Substitutions in a minibinder against an AMP-dependent synthetase/ligase domain-containing protein

Target sequence, from Streptosporangiaceae: MRALAAAVRKISPGRSDRIALLCPGTMRSHHIRHAILAAGAEAVQVSPLMSVDEIMRLLLDSGAVVMLCHRDMITLGSQAARMAGIRLFTIGPPSSAPGSDGRLEDLAEALVATAKG

Starting minibinder, 91 residues: SRAVDLRAKPGDIVRIDLSKAPVKRVIDTNGRPVPLDPKDFRSARHRVIESSNGPDSSFIAVEIRDSKGRRLRIIFFPRNDEVTEAYVIVL

The predicted pose of the binder on its target:
């Protein structure tokens, strides 16, 4: 939890930044939402059932500064984030899929390694 | 007449009439509000860079340069049969 929250703060350091979360699976979504809140940010929940244009409008209306997108939704999430002009970081198991600015868990691991070194 | 032909597809050249599309938000690539003087951009013809699939698009996006040389992405969403709303992203 602390490492994920630190990674979120690194990605989005502004106080009360809105972070879009596109993550299927209730328990997984809740876990990442908690990390967003622990980082001092606000979560904008994005339904995995939404179309790309619905997601784009939500991003633009909410003022989300970045999207956290589960790897399984990367095609939909990367299209919406690209059009809205915001960065996207993946969550979940590592993937070679294009369309992201990095993986949240990799950043969290790097921050822990840096603190030890 | 609408601000843009909602049937346009990527690669098409379309006439944009911003006087017919209320601008809901003007934001930067971090989602933060940006002041934009209406005199900084004008109605003109521009190439569609993206649209949704289907016989009538649920959004149309164009990129332009404003009078200050900034790159703007303008995304048009239909609200009903007559009204189109716009969002402006300063790239």
């Amino acid at each position: 939890m602390r490492a994920l929250a630190a990674a979120v703060r690194k990605i989005s350091p502004g106080r009360s930044d809105r972070i879009a979360l596109l993550c299927p699976g209730t328990m997984r979504s809740h876990h990442i939402r908690h990390a967003i809140l622990a980082a001092g940010a606000e979560a904008v929940q994005v339904s995995p059932l939404m179309s790309v244009d619905e997601i784009m409008r939500l991003l633009l209306d909410s003022g989300a500064v970045v999207m956290l997108c589960h790897r399984d939704m990367i095609t939909l999430g990367s299209q919406a984030a690209r059009m809205a002009g915001i960065r996207l970081f993946t969550i979940g198991p590592p993937s070679s899929a294009p369309g992201s600015d990095g993986r949240l868990e990799d950043l969290a691991e790097a921050l822990v390694a840096t603190a030890k070194g | 007449s609408r601000a843009v032909d909602l049937r346009a597809k990527p690669g098409d050249i379309v006439r944009i009439d911003l006087s017919k599309a209320p601008v809901k938000r003007v934001i930067d690539t971090n989602g933060r509000p940006v002041p934009l003087d209406p005199k900084d951009f004008r109605s003109a013809r521009h190439r569609v860079i993206e649209s949704s699939n289907g016989p009538d698009s649920s959004f149309i996006a164009v990129e332009i340069r404003d009078s200050k040389g900034r790159r703007l992405r303008i995304i048009f969403f239909p609200r009903n049969d007559e009204v189109t709303e716009a969002y402006v992203i300063v790239l």

The site was a mostly helical patch of the target, with nonpolar Met56, Leu60, Met83 and Ala84 among polar Asp53, Arg57, Asp61, Gln79 and Arg82. The binder met it mainly with its strands, using Phe59, Ile75, Phe77, Tyr87 and Ile89 for packing and Arg25, Glu50 and Arg73 for polar contacts. Every structure and every verdict on binding came from computation, not measurement. Each mutant was built on, and compared with, the best design so far, called the incumbent.

Mutant 1 carried R25G and A61T. Binder Arg25, on strand 2, had hydrogen-bonded to the backbone of target Leu60 and Asp61, while binder Ala61, on strand 4, grazed target Met83. The pair appeared to leave predicted affinity far lower, and no reliable complex emerged. Glycine has no side chain to reach the target backbone, a plausible cause, although the substitutions were not separated.

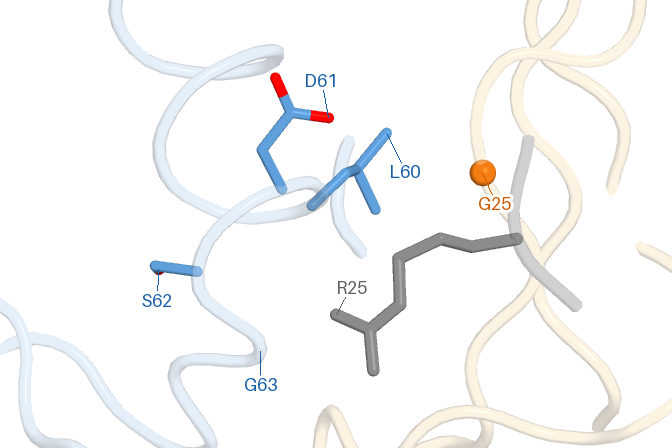
R25G, with the old side chain in gray, the new residue in orange, and target Leu60, Asp61, Ser62 and Gly63 in blue. In every panel, a dashed line is a polar contact in that particular model; the discussion ignores those that don't recur across predictions.

Mutant 2 combined E50D and F59W. Binder Glu50, on strand 3, had a hydrogen bond to target Gln79, a salt bridge to Arg82 and contact with Met83. Binder Phe59, on strand 4, lay against target Asp53 and Met56. The modelled hold on the target was far weaker, and the binder could not be placed with confidence. Aspartate may have been too short for those partners, or tryptophan too bulky.

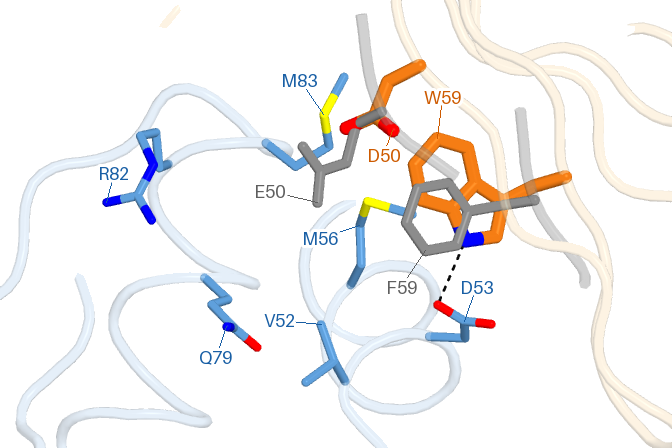
E50D and F59W, with target Asp53, Met56, Gln79, Arg82 and Met83.

Mutant 3 was R73L, on strand 5, where the arginine had hydrogen-bonded to the backbone of target Arg82 and Met83. It was dropped, being predicted to bind far worse. No dependable binding mode remained, probably because a leucine side chain cannot donate hydrogen bonds to backbone carbonyls.

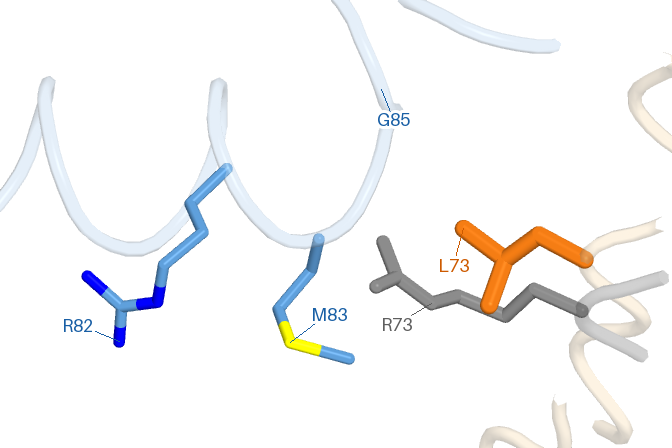
R73L, with target Arg82, Met83 and Gly85.

Mutant 4 was F41R, at a binder loop position without lasting target contact. Placed in the incumbent, it shifted predicted binding favorably and was carried forward. Arg41 did not engage the target either, so the contacts did not explain the gain.

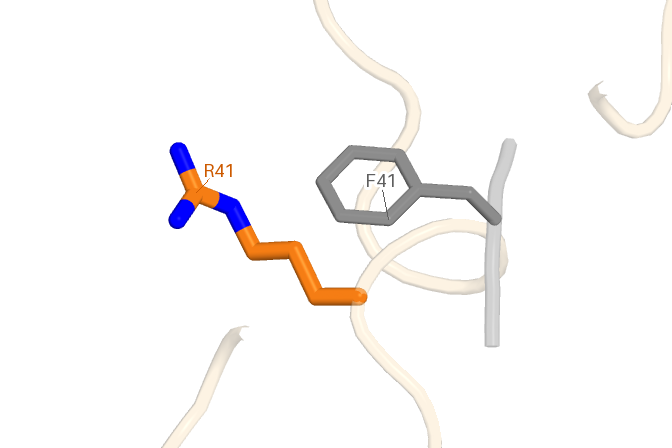
F41R, with no target residue near enough to draw.

Mutant 5 was P78I, on strand 5, where the proline had no persistent partner on the target. The substitution seemed to leave computed affinity far lower, with no trustworthy pose. No direct contact accounted for this, though replacing proline might have altered the backbone beside binder Phe77.

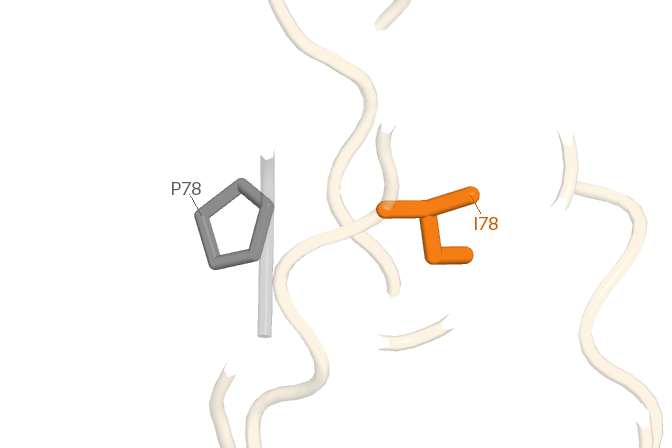
P78I, with no target residue within drawing range.

Mutant 6 combined D12E on strand 1 with H46A and S52N on strand 3. None of the old residues had touched the target consistently. The predicted hold was stronger, and all three substitutions entered the incumbent. Binder Asn52 brushed target Val52 and Gln79, while the other two stayed out of steady contact. Elsewhere, binder Ile49 settled against target Met83, and binder Ser57 gained a hydrogen bond to the backbone of target Asp53. Better seating may have helped, but no single substitution could be credited.

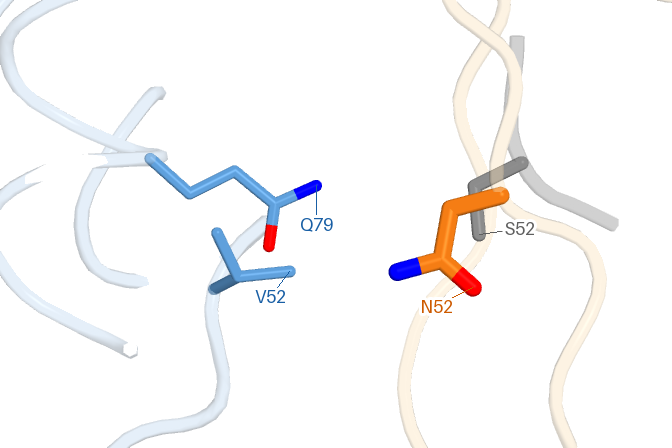
S52N, with target Val52 and Gln79.

Mutant 7 carried R25Y, S57A and R73S. Both binder arginines had bonded to target backbone, with Arg73 also resting on target Met83. Binder Ser57, on strand 4, had touched and hydrogen-bonded to target Asp53. The mutant was dropped, with far worse predicted binding and no credible complex. Disturbing three hydrogen-bonding sites together was the likely cause.

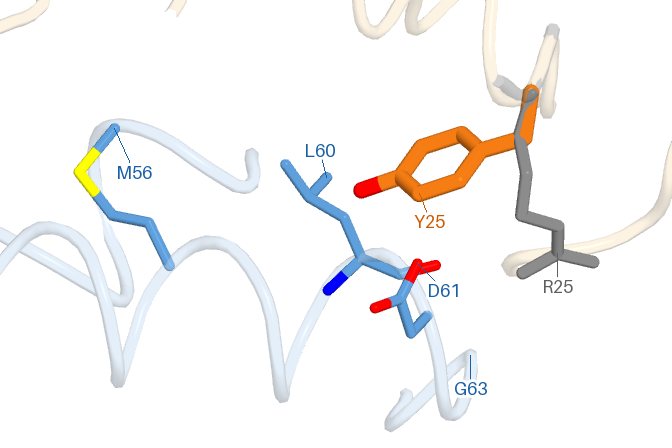
R25Y, with target Met56, Leu60, Asp61 and Gly63.

Mutant 8 combined I49Y, F59I and Y87W. Binder Ile49 had contacted target Met83, and binder Phe59 now spanned target Met56 and Met83. Binder Tyr87, on strand 6, lay over target Leu60 and Asp61 and hydrogen-bonded to the latter. The set shifted modelled binding very unfavorably, leaving the pose uncertain. Reshaped packing or loss of the Tyr87 hydroxyl could have been responsible.

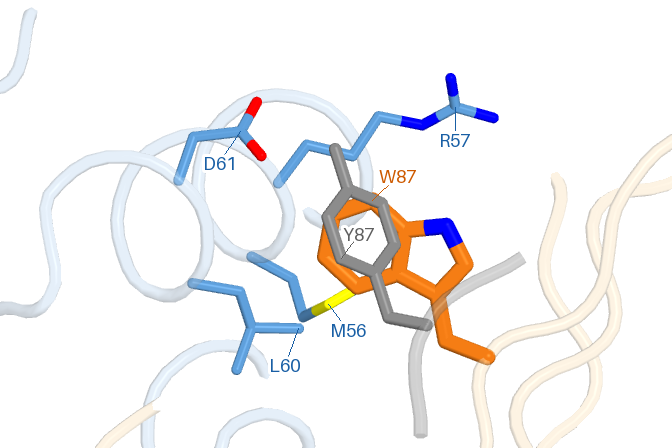
Y87W, with target Met56, Arg57, Leu60 and Asp61.

Mutant 9 was R25Y alone, replacing the arginine that bonded to the backbone of target Leu60 and Asp61. It appeared to leave predicted affinity far lower, and no convincing pose was found. Together with mutants 1 and 7, this suggested a need for arginine's reach and multiple donors, which a single hydroxyl on a rigid ring cannot reproduce.

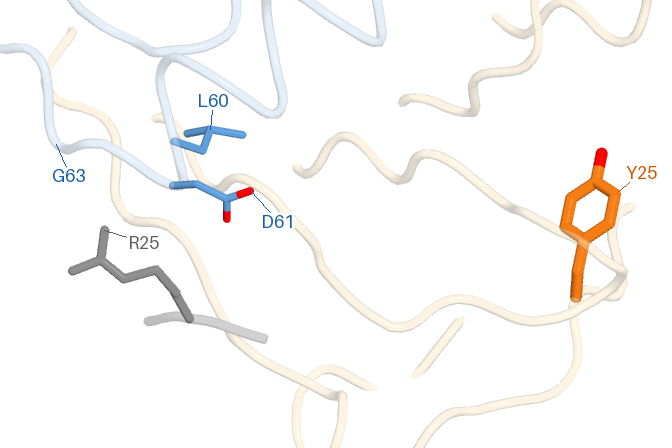
R25Y, with target Leu60, Asp61 and Gly63.

Mutant 10 paired E50F with F77K. Binder Glu50 had engaged target Gln79, Arg82 and Met83, and binder Phe77, on strand 5, had covered target Asp53, Met56 and Arg57. The computed hold was far weaker, without a reliable placement. The pair removed both a salt bridge and an aromatic packing surface, and either loss may have mattered.

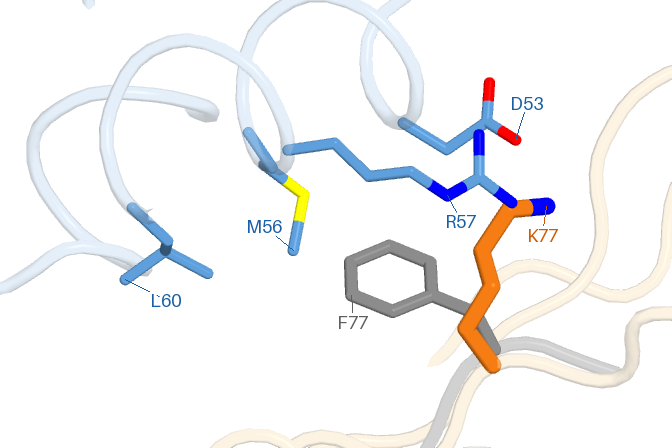
F77K, with target Asp53, Met56, Arg57 and Leu60.

Mutant 11 carried N30Q and Y87L. Binder Asn30, in a loop, had skimmed target Gly63 and Val65, while binder Tyr87 contacted target Leu60 and Asp61. Predicted to bind far worse, it was dropped. The complex was too uncertain to read, but losing tyrosine's ring and hydrogen bond seemed a likelier cause than lengthening a peripheral amide.

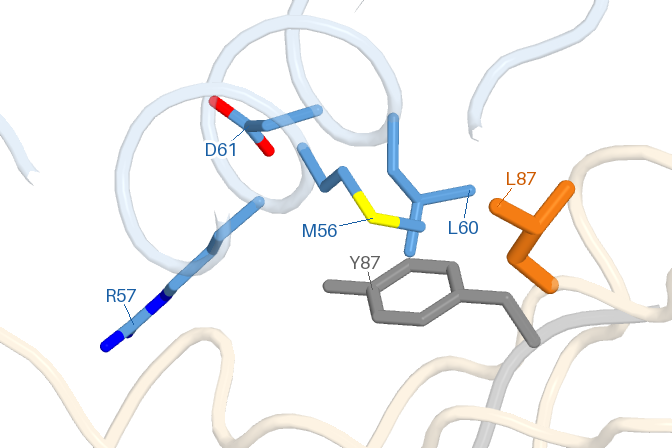
Y87L, with target Met56, Arg57, Leu60 and Asp61.

Mutant 12 was F77L, replacing the ring that lay against target Asp53, Met56 and Arg57. In the incumbent, it shifted predicted binding unfavorably and was not kept. Leu77 still met target Asp53 and Arg57 but missed Met56. The backbone of binder Pro78 gained a hydrogen bond to target Arg57. However, binder Ile27 left target Leu60, and hydrogen bonds from binder Asp56 to target Ser51 and from binder Ser57 to the target Asp53 backbone disappeared. Leucine was probably too small to fill the ring's place.

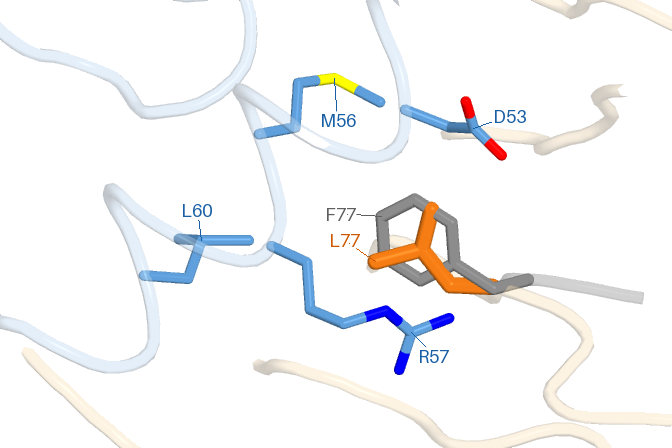
F77L, with target Asp53, Met56, Arg57 and Leu60.

Mutant 13 was F59R, where the phenylalanine had bridged target Met56 and Met83. It seemed to leave modelled affinity lower. Arg59 formed a salt bridge with target Asp53 and kept Met56 but lost Met83, and the backbone of binder Ser58 also bonded to target Asp53. Binder Ile49 came off target Met83, and binder Glu50 and Asp56 lost their hydrogen bonds to target Gln79 and Ser51, respectively. The new charge pair apparently did not repay these losses.

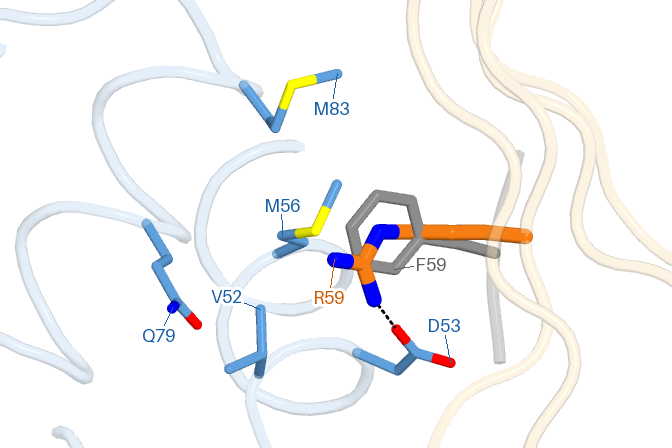
F59R, with target Val52, Asp53, Met56, Gln79 and Met83.

Mutant 14 combined N30M and E50H. Binder Asn30 had lightly touched target Gly63 and Val65, and binder Glu50 had engaged target Gln79, Arg82 and Met83. The predicted hold was far weaker, and no clear binding mode emerged. Histidine cannot supply a negative charge for target Arg82, which may explain this, although N30M could have contributed.

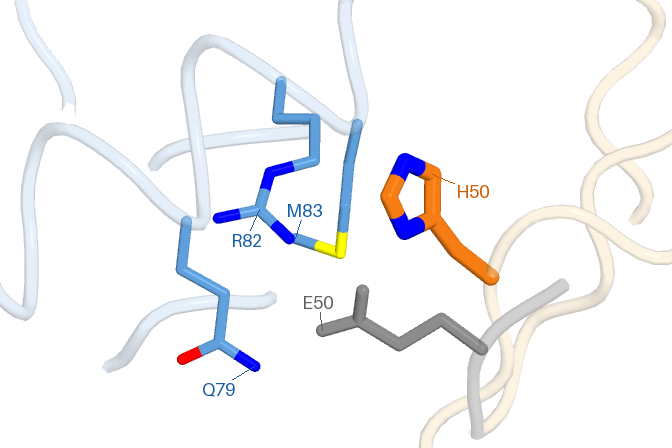
E50H, with target Gln79, Arg82 and Met83.

Mutant 15 paired E50A with R73Y. Both old residues had converged on target Arg82 and Met83, the glutamate pairing with the Arg82 side chain and the arginine bonding to their backbone. It was dropped for far worse computed binding, with no dependable pose. Stripping both kinds of polar contact from one patch was the probable reason.

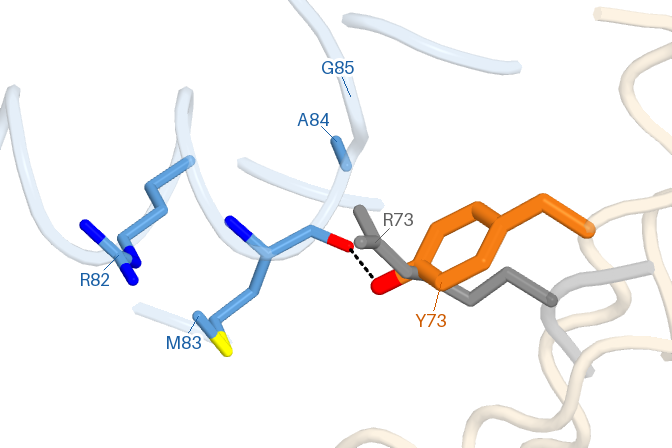
R73Y, with target Arg82, Met83, Ala84 and Gly85.

Mutant 16 was S57L, replacing the serine that hydrogen-bonded to target Asp53. It shifted the incumbent's predicted binding unfavorably. Leu57 made no lasting target contact, and the backbone of binder Asp56 lost its bond to target Ser51, although binder Ser58 came to rest against target Asp53. A small hydroxyl probably suited this acidic spot better than a bulky hydrocarbon.

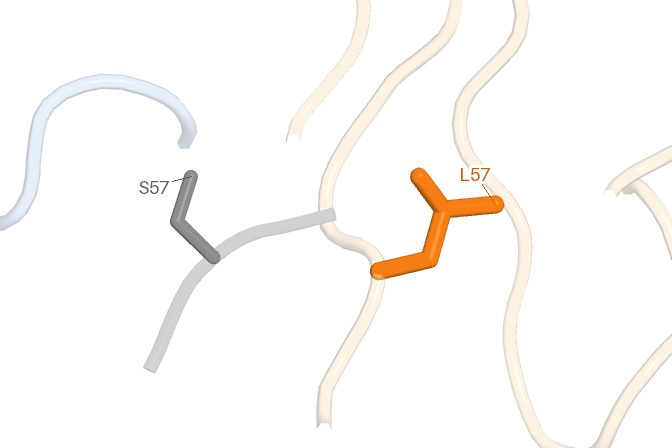
S57L, with no target residue close enough to show.

Mutant 17 combined P35E, in a loop, with P78I, on strand 5. Neither proline had been in sustained contact with the target. The pair appeared to leave predicted affinity higher and was kept. Neither new residue engaged the target. The backbone of binder Ser58 gained a hydrogen bond to target Asp53, while binder Ser57 lost its packing there and its bond to that residue's backbone, and binder Ile49 left target Met83. These contacts did not explain the gain. P78I alone had fared far worse in mutant 5, and the difference could have come from P35E, the substitutions of mutant 6, or both.

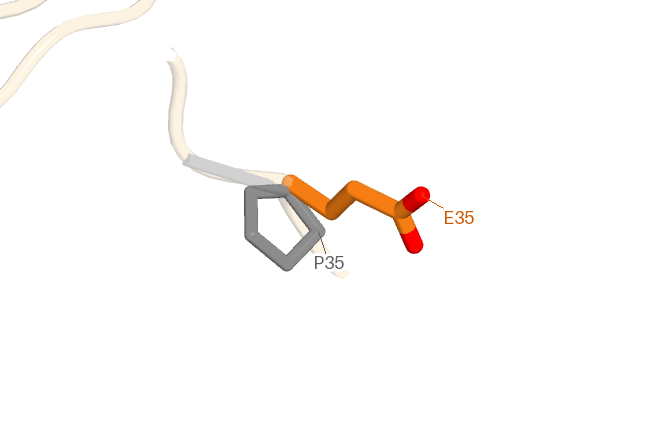
P35E, with no target residue near enough to appear.

Mutant 17 was the overall best, carrying D12E, P35E, F41R, H46A, S52N and P78I. It was predicted to bind far better than the start, and its interface was modelled with confidence.

Final sequence: SRAVDLRAKPGEIVRIDLSKAPVKRVIDTNGRPVELDPKDRRSARARVIESNNGPDSSFIAVEIRDSKGRRLRIIFFIRNDEVTEAYVIVL

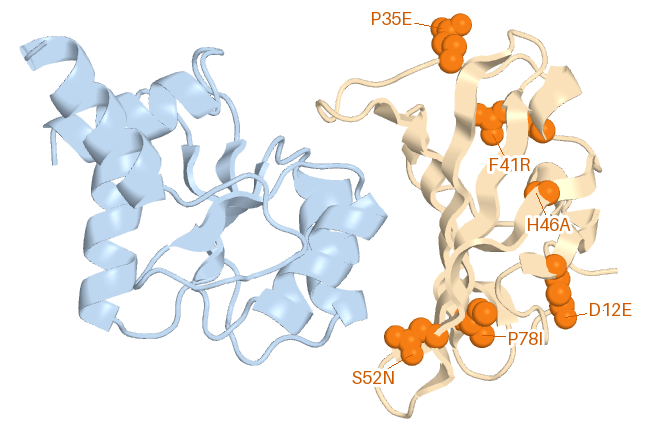
The final complex, with the target in pale blue, the binder in pale orange, and side chains that differ from the start as orange spheres.

For this target, the predictions favored a nonpolar strand face over target Met56, Leu60, Met83 and Ala84, supplied by binder Ile27, Phe59, Ile75, Phe77, Tyr87 and Ile89. Phenylalanine did better than arginine at position 59 and leucine at 77. Around that face they favored binder Arg25 and Arg73 as donors to target backbone, and a small hydroxyl at binder position 57 for target Asp53. Binder Glu50, facing target Gln79 and Arg82, and binder Tyr87, bonded to target Asp61, also looked worth keeping, though neither was changed alone. The final model included untested salt bridges from binder Lys24 to target Asp61 and from binder Glu85 to target Arg57.

The predictions argued against shrinking the aromatics, putting charge in their place, or replacing the polar anchors. Gains came from positions that had lacked steady target contact, and even there the result could depend on the rest of the sequence.